The target was a glutaredoxin from Pseudomonadota, a member of a family of small proteins that carry out thiol-disulfide exchange.

Target sequence: MTDNRPTSFPETVLNTTENGATPPEITVYTSAICGYCVAAKQFLKTQGLEWTEVRIDLDPDARQRMVEQTRRTSVPQIFVGQTHVGGYDDMMALHRKGGFLPLLEGAARE

Starting minibinder, 75 residues long: GPSYKEQIVDAMPDELKDIMKNFLNDEDIIKGMDLEDFKEVLKDYVDESIEEVVKDPKLIKKYKKKIYKIIKNIQ

In silico complex, binder last:
Amino acid sequence: MTDNRPTSFPETVLNTTENGATPPEITVYTSAICGYCVAAKQFLKTQGLEWTEVRIDLDPDARQRMVEQTRRTSVPQIFVGQTHVGGYDDMMALHRKGGFLPLLEGAARE
Amino acid sequence: GPSYKEQIVDAMPDELKDIMKNFLNDEDIIKGMDLEDFKEVLKDYVDESIEEVVKDPKLIKKYKKKIYKIIKNIQ
Repeated sequence: MTDNRPTSFPETVLNTTENGATPPEITVYTSAICGYCVAAKQFLKTQGLEWTEVRIDLDPDARQRMVEQTRRTSVPQIFVGQTHVGGYDDMMALHRKGGFLPLLEGAARE
Repeated sequence: GPSYKEQIVDAMPDELKDIMKNFLNDEDIIKGMDLEDFKEVLKDYVDESIEEVVKDPKLIKKYKKKIYKIIKNIQ
């Protein structure tokens, strides 16, 4: 609880998940001319999901934040809330194990 | 005759031929993807790549039309 602002959303976080990620949003870090970025976005589209795209080739501060948070310089990088899912391969591996969609619903992990 | 991969690479703008060749030969990107999803990814990648490099709208349409026809026929 390092920063609880009084004007925050209604307090339902403790009732939904111990990870504190409600309602999770998807962020995809990308660049121009990136095949895996296109594949990641297409996958999200097939699942009926929306995302925020962050073009690191157009936003050097965002690129620096991505590298600091992930220790990776490659795109795509996918986040669900504060959770770093990884790149395209990581997301698809998580999906095949049945873990990606529950992450969006805030379900507790086993 | 030439594979769809060779046909697409040949039809791309010169600046994008190597990048497209690498994409089409990356077996990991198509793993676990059905053909219909792959065609959609490929169309989007072609669109995004060509629009980044080519400025003339008429030329963009010409590239896309030729390449989409090749993609449609992928088996």

The site centred on the target's A32 to C34 loop and the helix running from G35 to T46, with R55 on a strand and Y88 on another helix nearby. All structures and binding effects described here came from computation, not measurement. Each candidate carried one swap made in the working design, meaning the best design up to that point.

## Candidate 1: E52D

The E52D variant's predicted affinity for the target decreased sharply. E52, on binder helix 4, had rested against target A32 and I33, whereas aspartate reached only I33. The swap kept the charge and removed a methylene, which suggested that reach mattered. The starting sequence remained the working design.

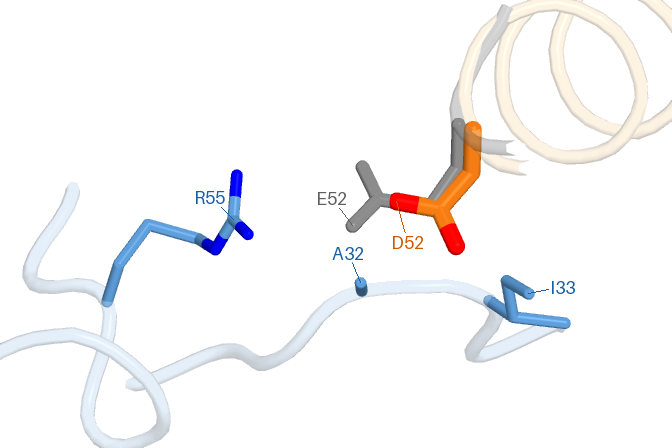
E52D beside target A32, I33 and R55, with the old side chain gray, the new one orange and target residues blue. Each close-up shows one of several predicted models, with close polar atoms joined by dashes; only those that persist from model to model count as bonds in the text.

## Candidate 2: E40N

What E40N did to predicted binding was improve it, and this variant became the working design. On binder helix 4, both glutamate and asparagine only grazed target Q42. The swap removed a negative charge from the rim of the interface, but the contacts did not explain the gain.

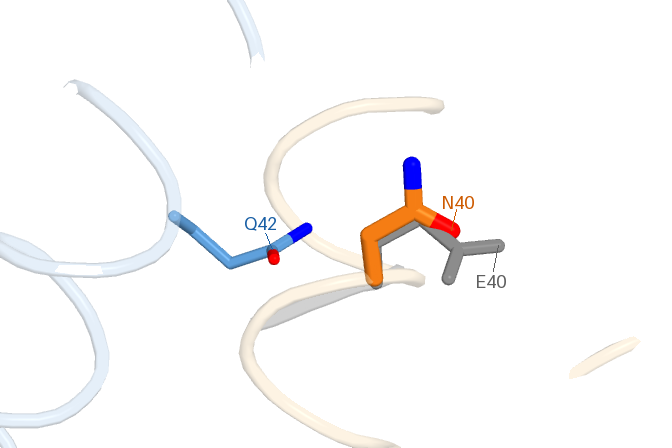
E40N beside target Q42.

## Candidate 3: V41Y

The V41Y swap greatly reduced predicted affinity. V41, on binder helix 4, had nestled against target A39 and Q42, and the tyrosine variant could not be placed reliably on the target. A large aromatic ring probably did not fit where the two helices met.

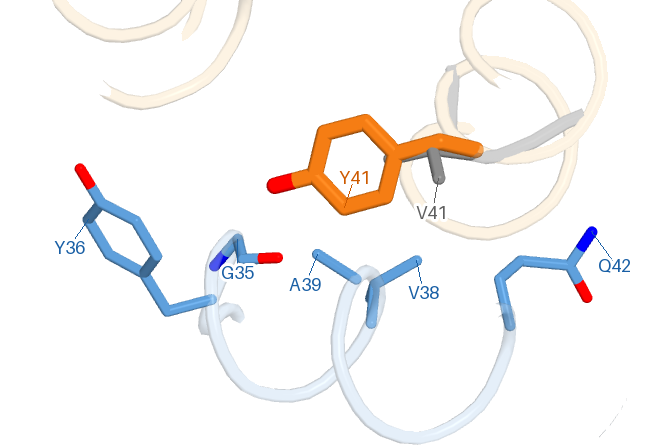
V41Y laid onto the earlier design's pose, with target G35, Y36, V38, A39 and Q42.

## Candidate 4: E52D

Examined again with N40 in place, E52D gave a loss in computed binding. In this working design, binder E52 touched target A32 and I33 and formed a salt bridge with R55, while lying near the like-charged D57. Aspartate retained only I33. Any relief from repulsion apparently failed to repay the lost packing and salt bridge.

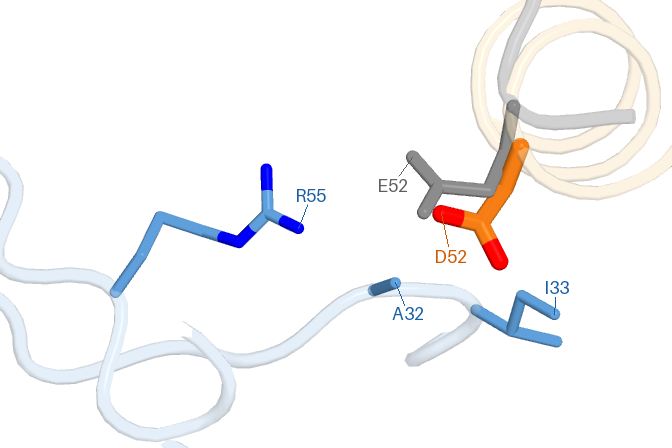
E52D in the N40 background, with target A32, I33 and R55.

## Candidate 5: V41I

Benchmarked against the working design, V41I ranked lower for predicted binding. Isoleucine met target A39 and Q42 just as valine had, so no lost contact explained the drop. Together with the tyrosine result, this suggested a space with little room for even one extra carbon.

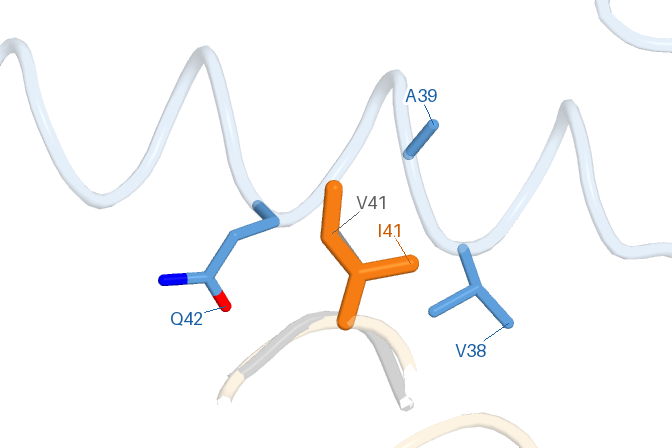
V41I beside target V38, A39 and Q42.

## Candidate 6: E48R

The E48R variant showed far poorer modelled binding. E48, on binder helix 4, had formed a salt bridge with target K41. Arginine instead brought positive charge near target K41 and R55. It paired with target E53, and binder D37 gained a hydrogen bond to target Q42, but binder I19 lost target I33, and binder I29 and V41 both lost target A39. Reversing the charge seemed to unsettle packing well beyond the swap.

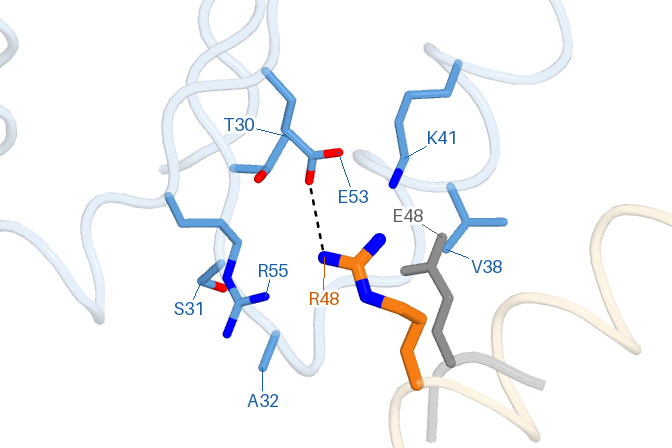
E48R with nearby target residues, including K41, E53 and R55.

## Candidate 7: Y45R

The Y45R variant's predicted affinity fell steeply. Y45, on binder helix 4, had covered target I33, C34, G35 and V38, and with arginine no dependable binding arrangement emerged. This largely nonpolar patch probably suited a broad ring much better than a flexible, charged chain.

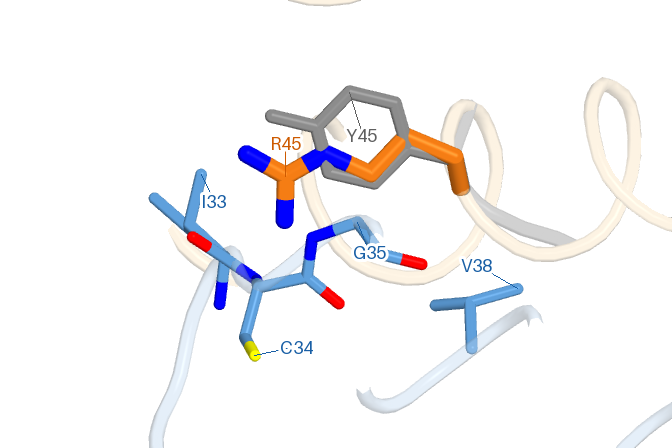
Y45R laid onto the earlier design's pose, with target I33, C34, G35 and V38.

## Candidate 8: F23Y

The effect of F23Y on computed binding was to reduce it greatly. On binder helix 2, either ring lay against target G35, but with tyrosine, binder I29 lost contact with target A39. Glycine lets a ring approach the backbone closely, so the added hydroxyl may have been crowded or costly to bury.

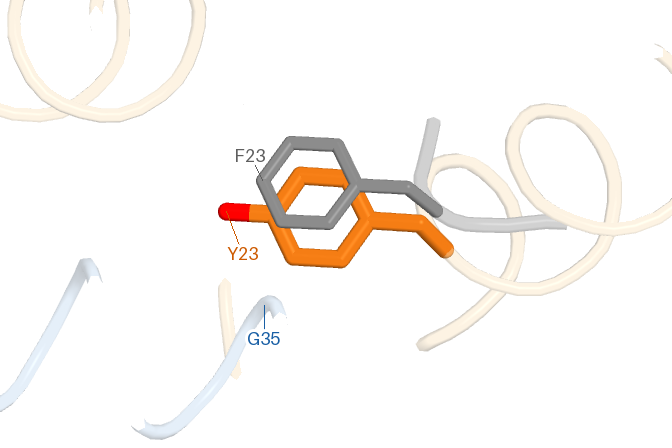
F23Y beside target G35.

## Candidate 9: V54I

The V54I swap was essentially neutral for predicted affinity and was not kept. Neither residue at this binder loop position made lasting contact with the target, consistent with an extra carbon mattering little there.

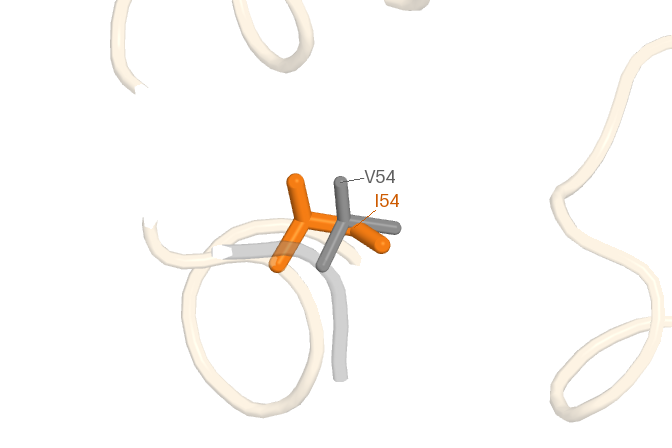
V54I, with no target residue close enough to be drawn.

## Candidate 10: L16V

For L16V, the predicted result was a large loss in binding relative to the working design. Leucine and valine, on binder helix 2, both merely brushed target I33. Elsewhere, binder E52 lost its salt bridge to target R55 and its proximity to D57. Valine is shorter and less favorable in helices, so it may have altered the binder's own packing and shifted the interface indirectly.

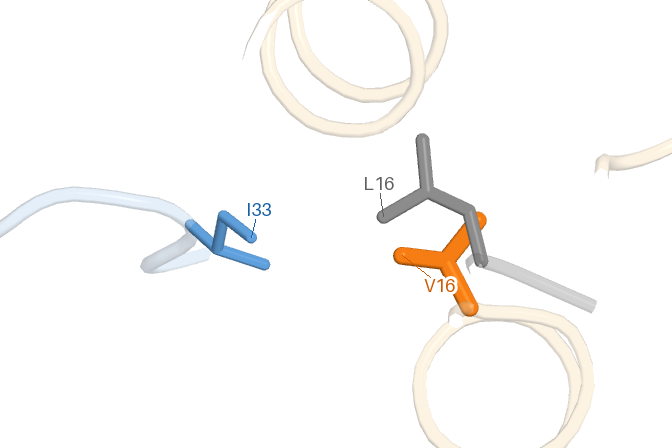
L16V beside target I33.

## Candidate 11: I50L

Set against the working design, I50L ranked about equally for modelled binding and was not carried forward. Although it sat on binder helix 4 among important interface residues, position 50 did not consistently engage the target with either side chain.

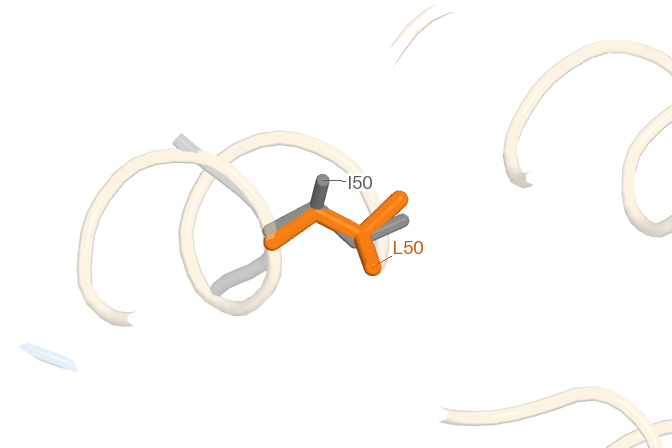
I50L, with no target residue near enough to appear.

## Candidate 12: M33L

The M33L variant showed much poorer predicted binding. M33, in a binder loop, had lightly touched target A39 and Y88. Leucine kept only the touch on Y88, and binder I29 also lost target A39. Methionine's flexible, unbranched chain may have supported the neighboring packing in a way that leucine could not.

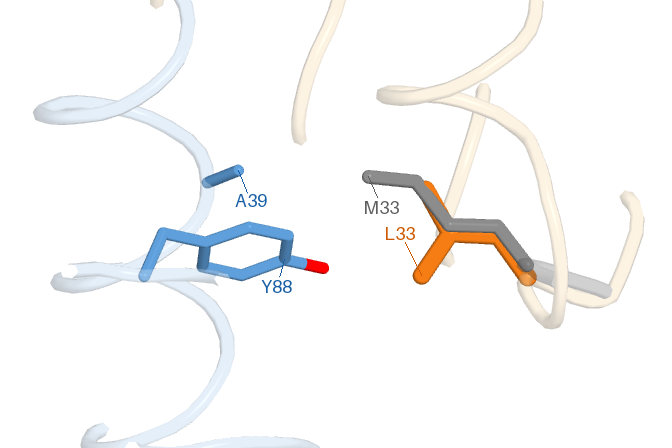
M33L beside target A39 and Y88.

## Candidate 13: N40H

The N40H variant's computed affinity decreased. Histidine skimmed target Q42 as asparagine had, and binder L16 even gained packing against target I33. These contacts left the decline unexplained.

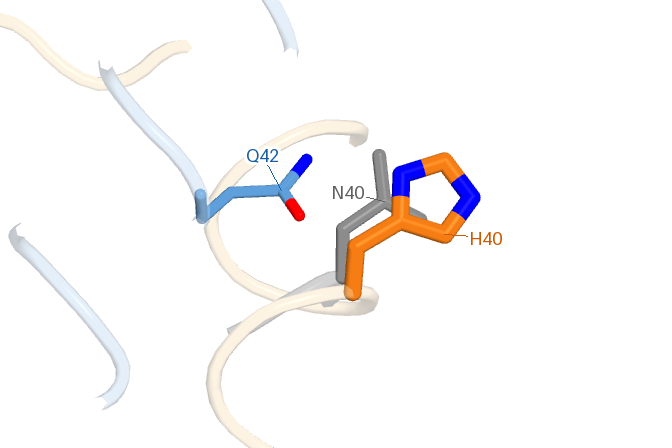
N40H beside target Q42.

## Candidate 14: E52T

What E52T did to predicted binding was reduce it. Threonine held on to target I33 but gave up A32 and the R55 salt bridge, along with the unfavorable approach to D57. Binder E48 also came near the like-charged target E53. As with aspartate, a short side chain seemed unable to span what glutamate had.

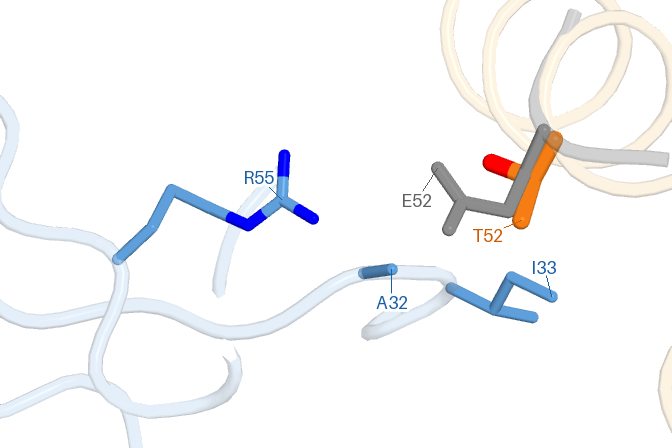
E52T beside target A32, I33 and R55.

## Candidate 15: Y45V

The Y45V swap severely reduced modelled affinity. Where binder Y45 had spread across target I33, C34, G35 and V38, valine left the binder's placement uncertain. Since both arginine and valine fared badly, the position probably needed the ring's broad surface, and nonpolar character alone was not enough.

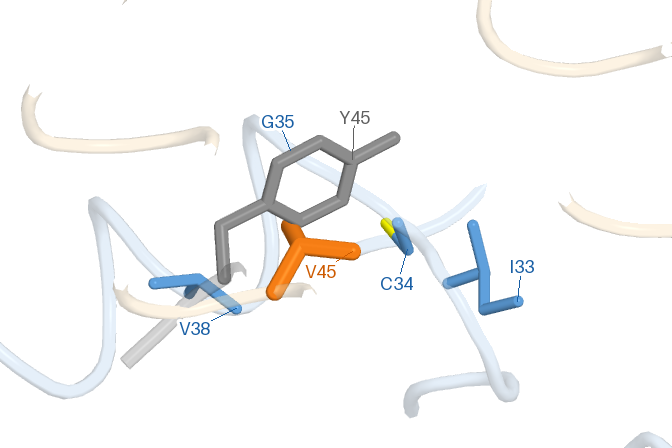
Y45V laid onto the earlier design's pose, with target I33, C34, G35 and V38.

## Candidate 16: N40Y

When binding was computed for N40Y, the result was a large loss. Binder N40 had made only glancing contact with target Q42, yet the tyrosine variant yielded no trustworthy complex. With histidine and glutamate also ranking below asparagine, a compact, neutral side chain appeared to suit this position.

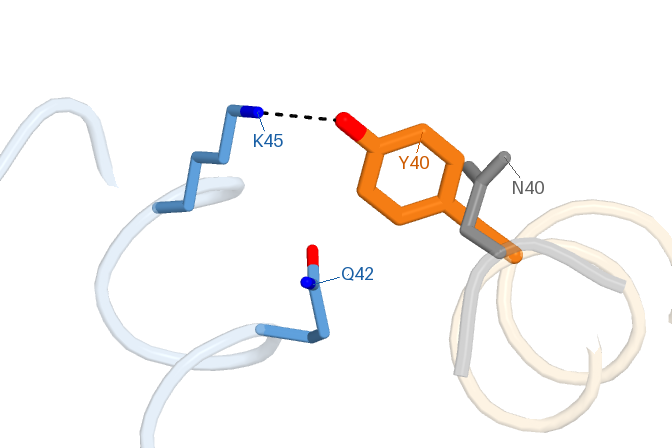
N40Y laid onto the earlier design's pose, with target Q42 and K45.

## Candidate 17: D37F

Benchmarked against the working design, D37F ranked higher for predicted binding and was carried forward alongside E40N. D37, on binder helix 4, had scarcely reached target T46, whereas phenylalanine lay against Q42, F43 and T46. Binder L16 also gained packing on target I33, and binder I29 exchanged target A39 for Y88. The ring probably helped by covering nonpolar surface that a short, charged residue had left unused.

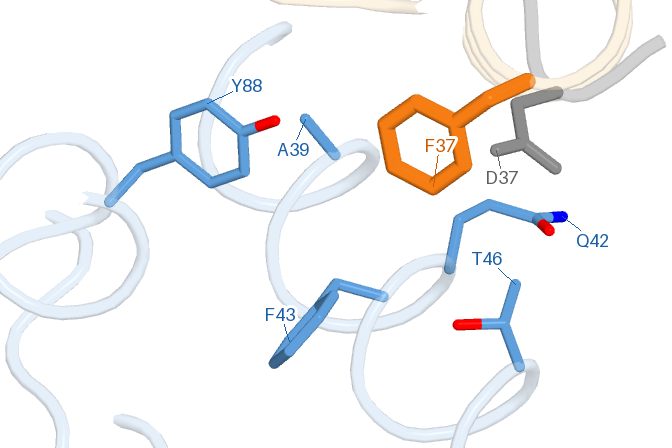
D37F beside target A39, Q42, F43, T46 and Y88.

## Candidate 18: I29L

The I29L variant showed better predicted binding and became the working design. On binder helix 3, isoleucine had contacted target Y36 and Y88, and leucine kept both while adding G35. Binder D44 gained a salt bridge with target K45, although binder L16 and S49 lost their packing on target I33. Moving the side chain's branch farther from the backbone may have given a closer fit at the start of the target helix.

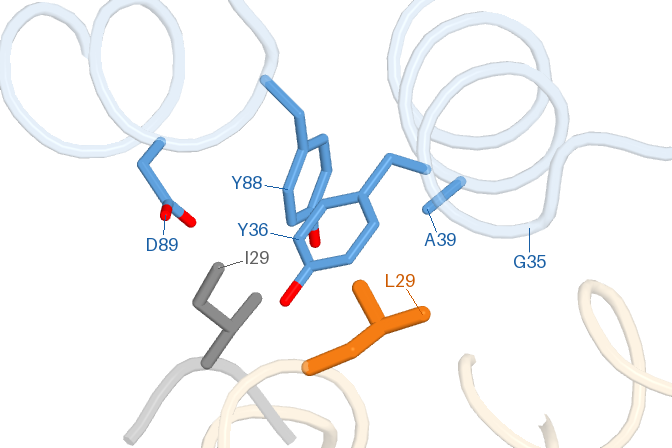
I29L beside target G35, Y36, A39, Y88 and D89.

## Candidate 19: D44E

The D44E variant's predicted affinity was roughly maintained, and the working design kept D44. On binder helix 4, aspartate had formed a salt bridge with target K45, while the longer glutamate leaned on target V38 and Q42 instead. The new packing apparently offset the lost charge pair.

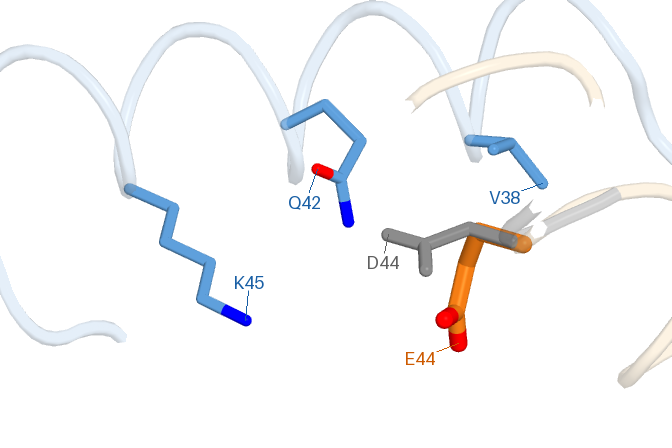
D44E beside target V38, Q42 and K45.

## The final design

The best design overall was E40N+D37F+I29L, which ranked far above the start for predicted binding.

Final sequence: GPSYKEQIVDAMPDELKDIMKNFLNDEDLIKGMDLEFFKNVLKDYVDESIEEVVKDPKLIKKYKKKIYKIIKNIQ

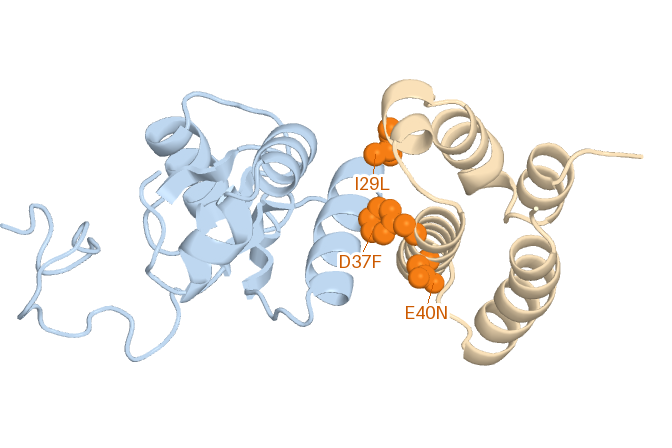
The whole final complex, with the target pale blue, the binder pale orange and the side chains changed by E40N+D37F+I29L as orange spheres.

The predictions favored a closely fitted, largely nonpolar centre. Binder Y45 covered target I33, C34, G35 and V38, binder I19 met target I33, and binder F23 lay on target G35. The binder's small V41 suited the space at target A39 and Q42. Extending this surface was favored too, with leucine at binder position 29 against target G35, Y36 and Y88, and phenylalanine at binder position 37 against target Q42, F43 and T46.

Around that centre, the predictions favored acidic binder residues facing the target's basic ones: E48 with target K41, a full-length E52 with target R55, and D44 with target K45, though glutamate served about as well at position 44. Compact, neutral asparagine was preferred at binder position 40.

They argued against extra bulk at binder positions 40 and 41, a hydroxyl on F23, removal of the Y45 ring, positive charge at 48 and a shorter side chain at 52. They also favored retaining binder L16 and M33, where even conservative swaps were costly despite little direct contact with the target.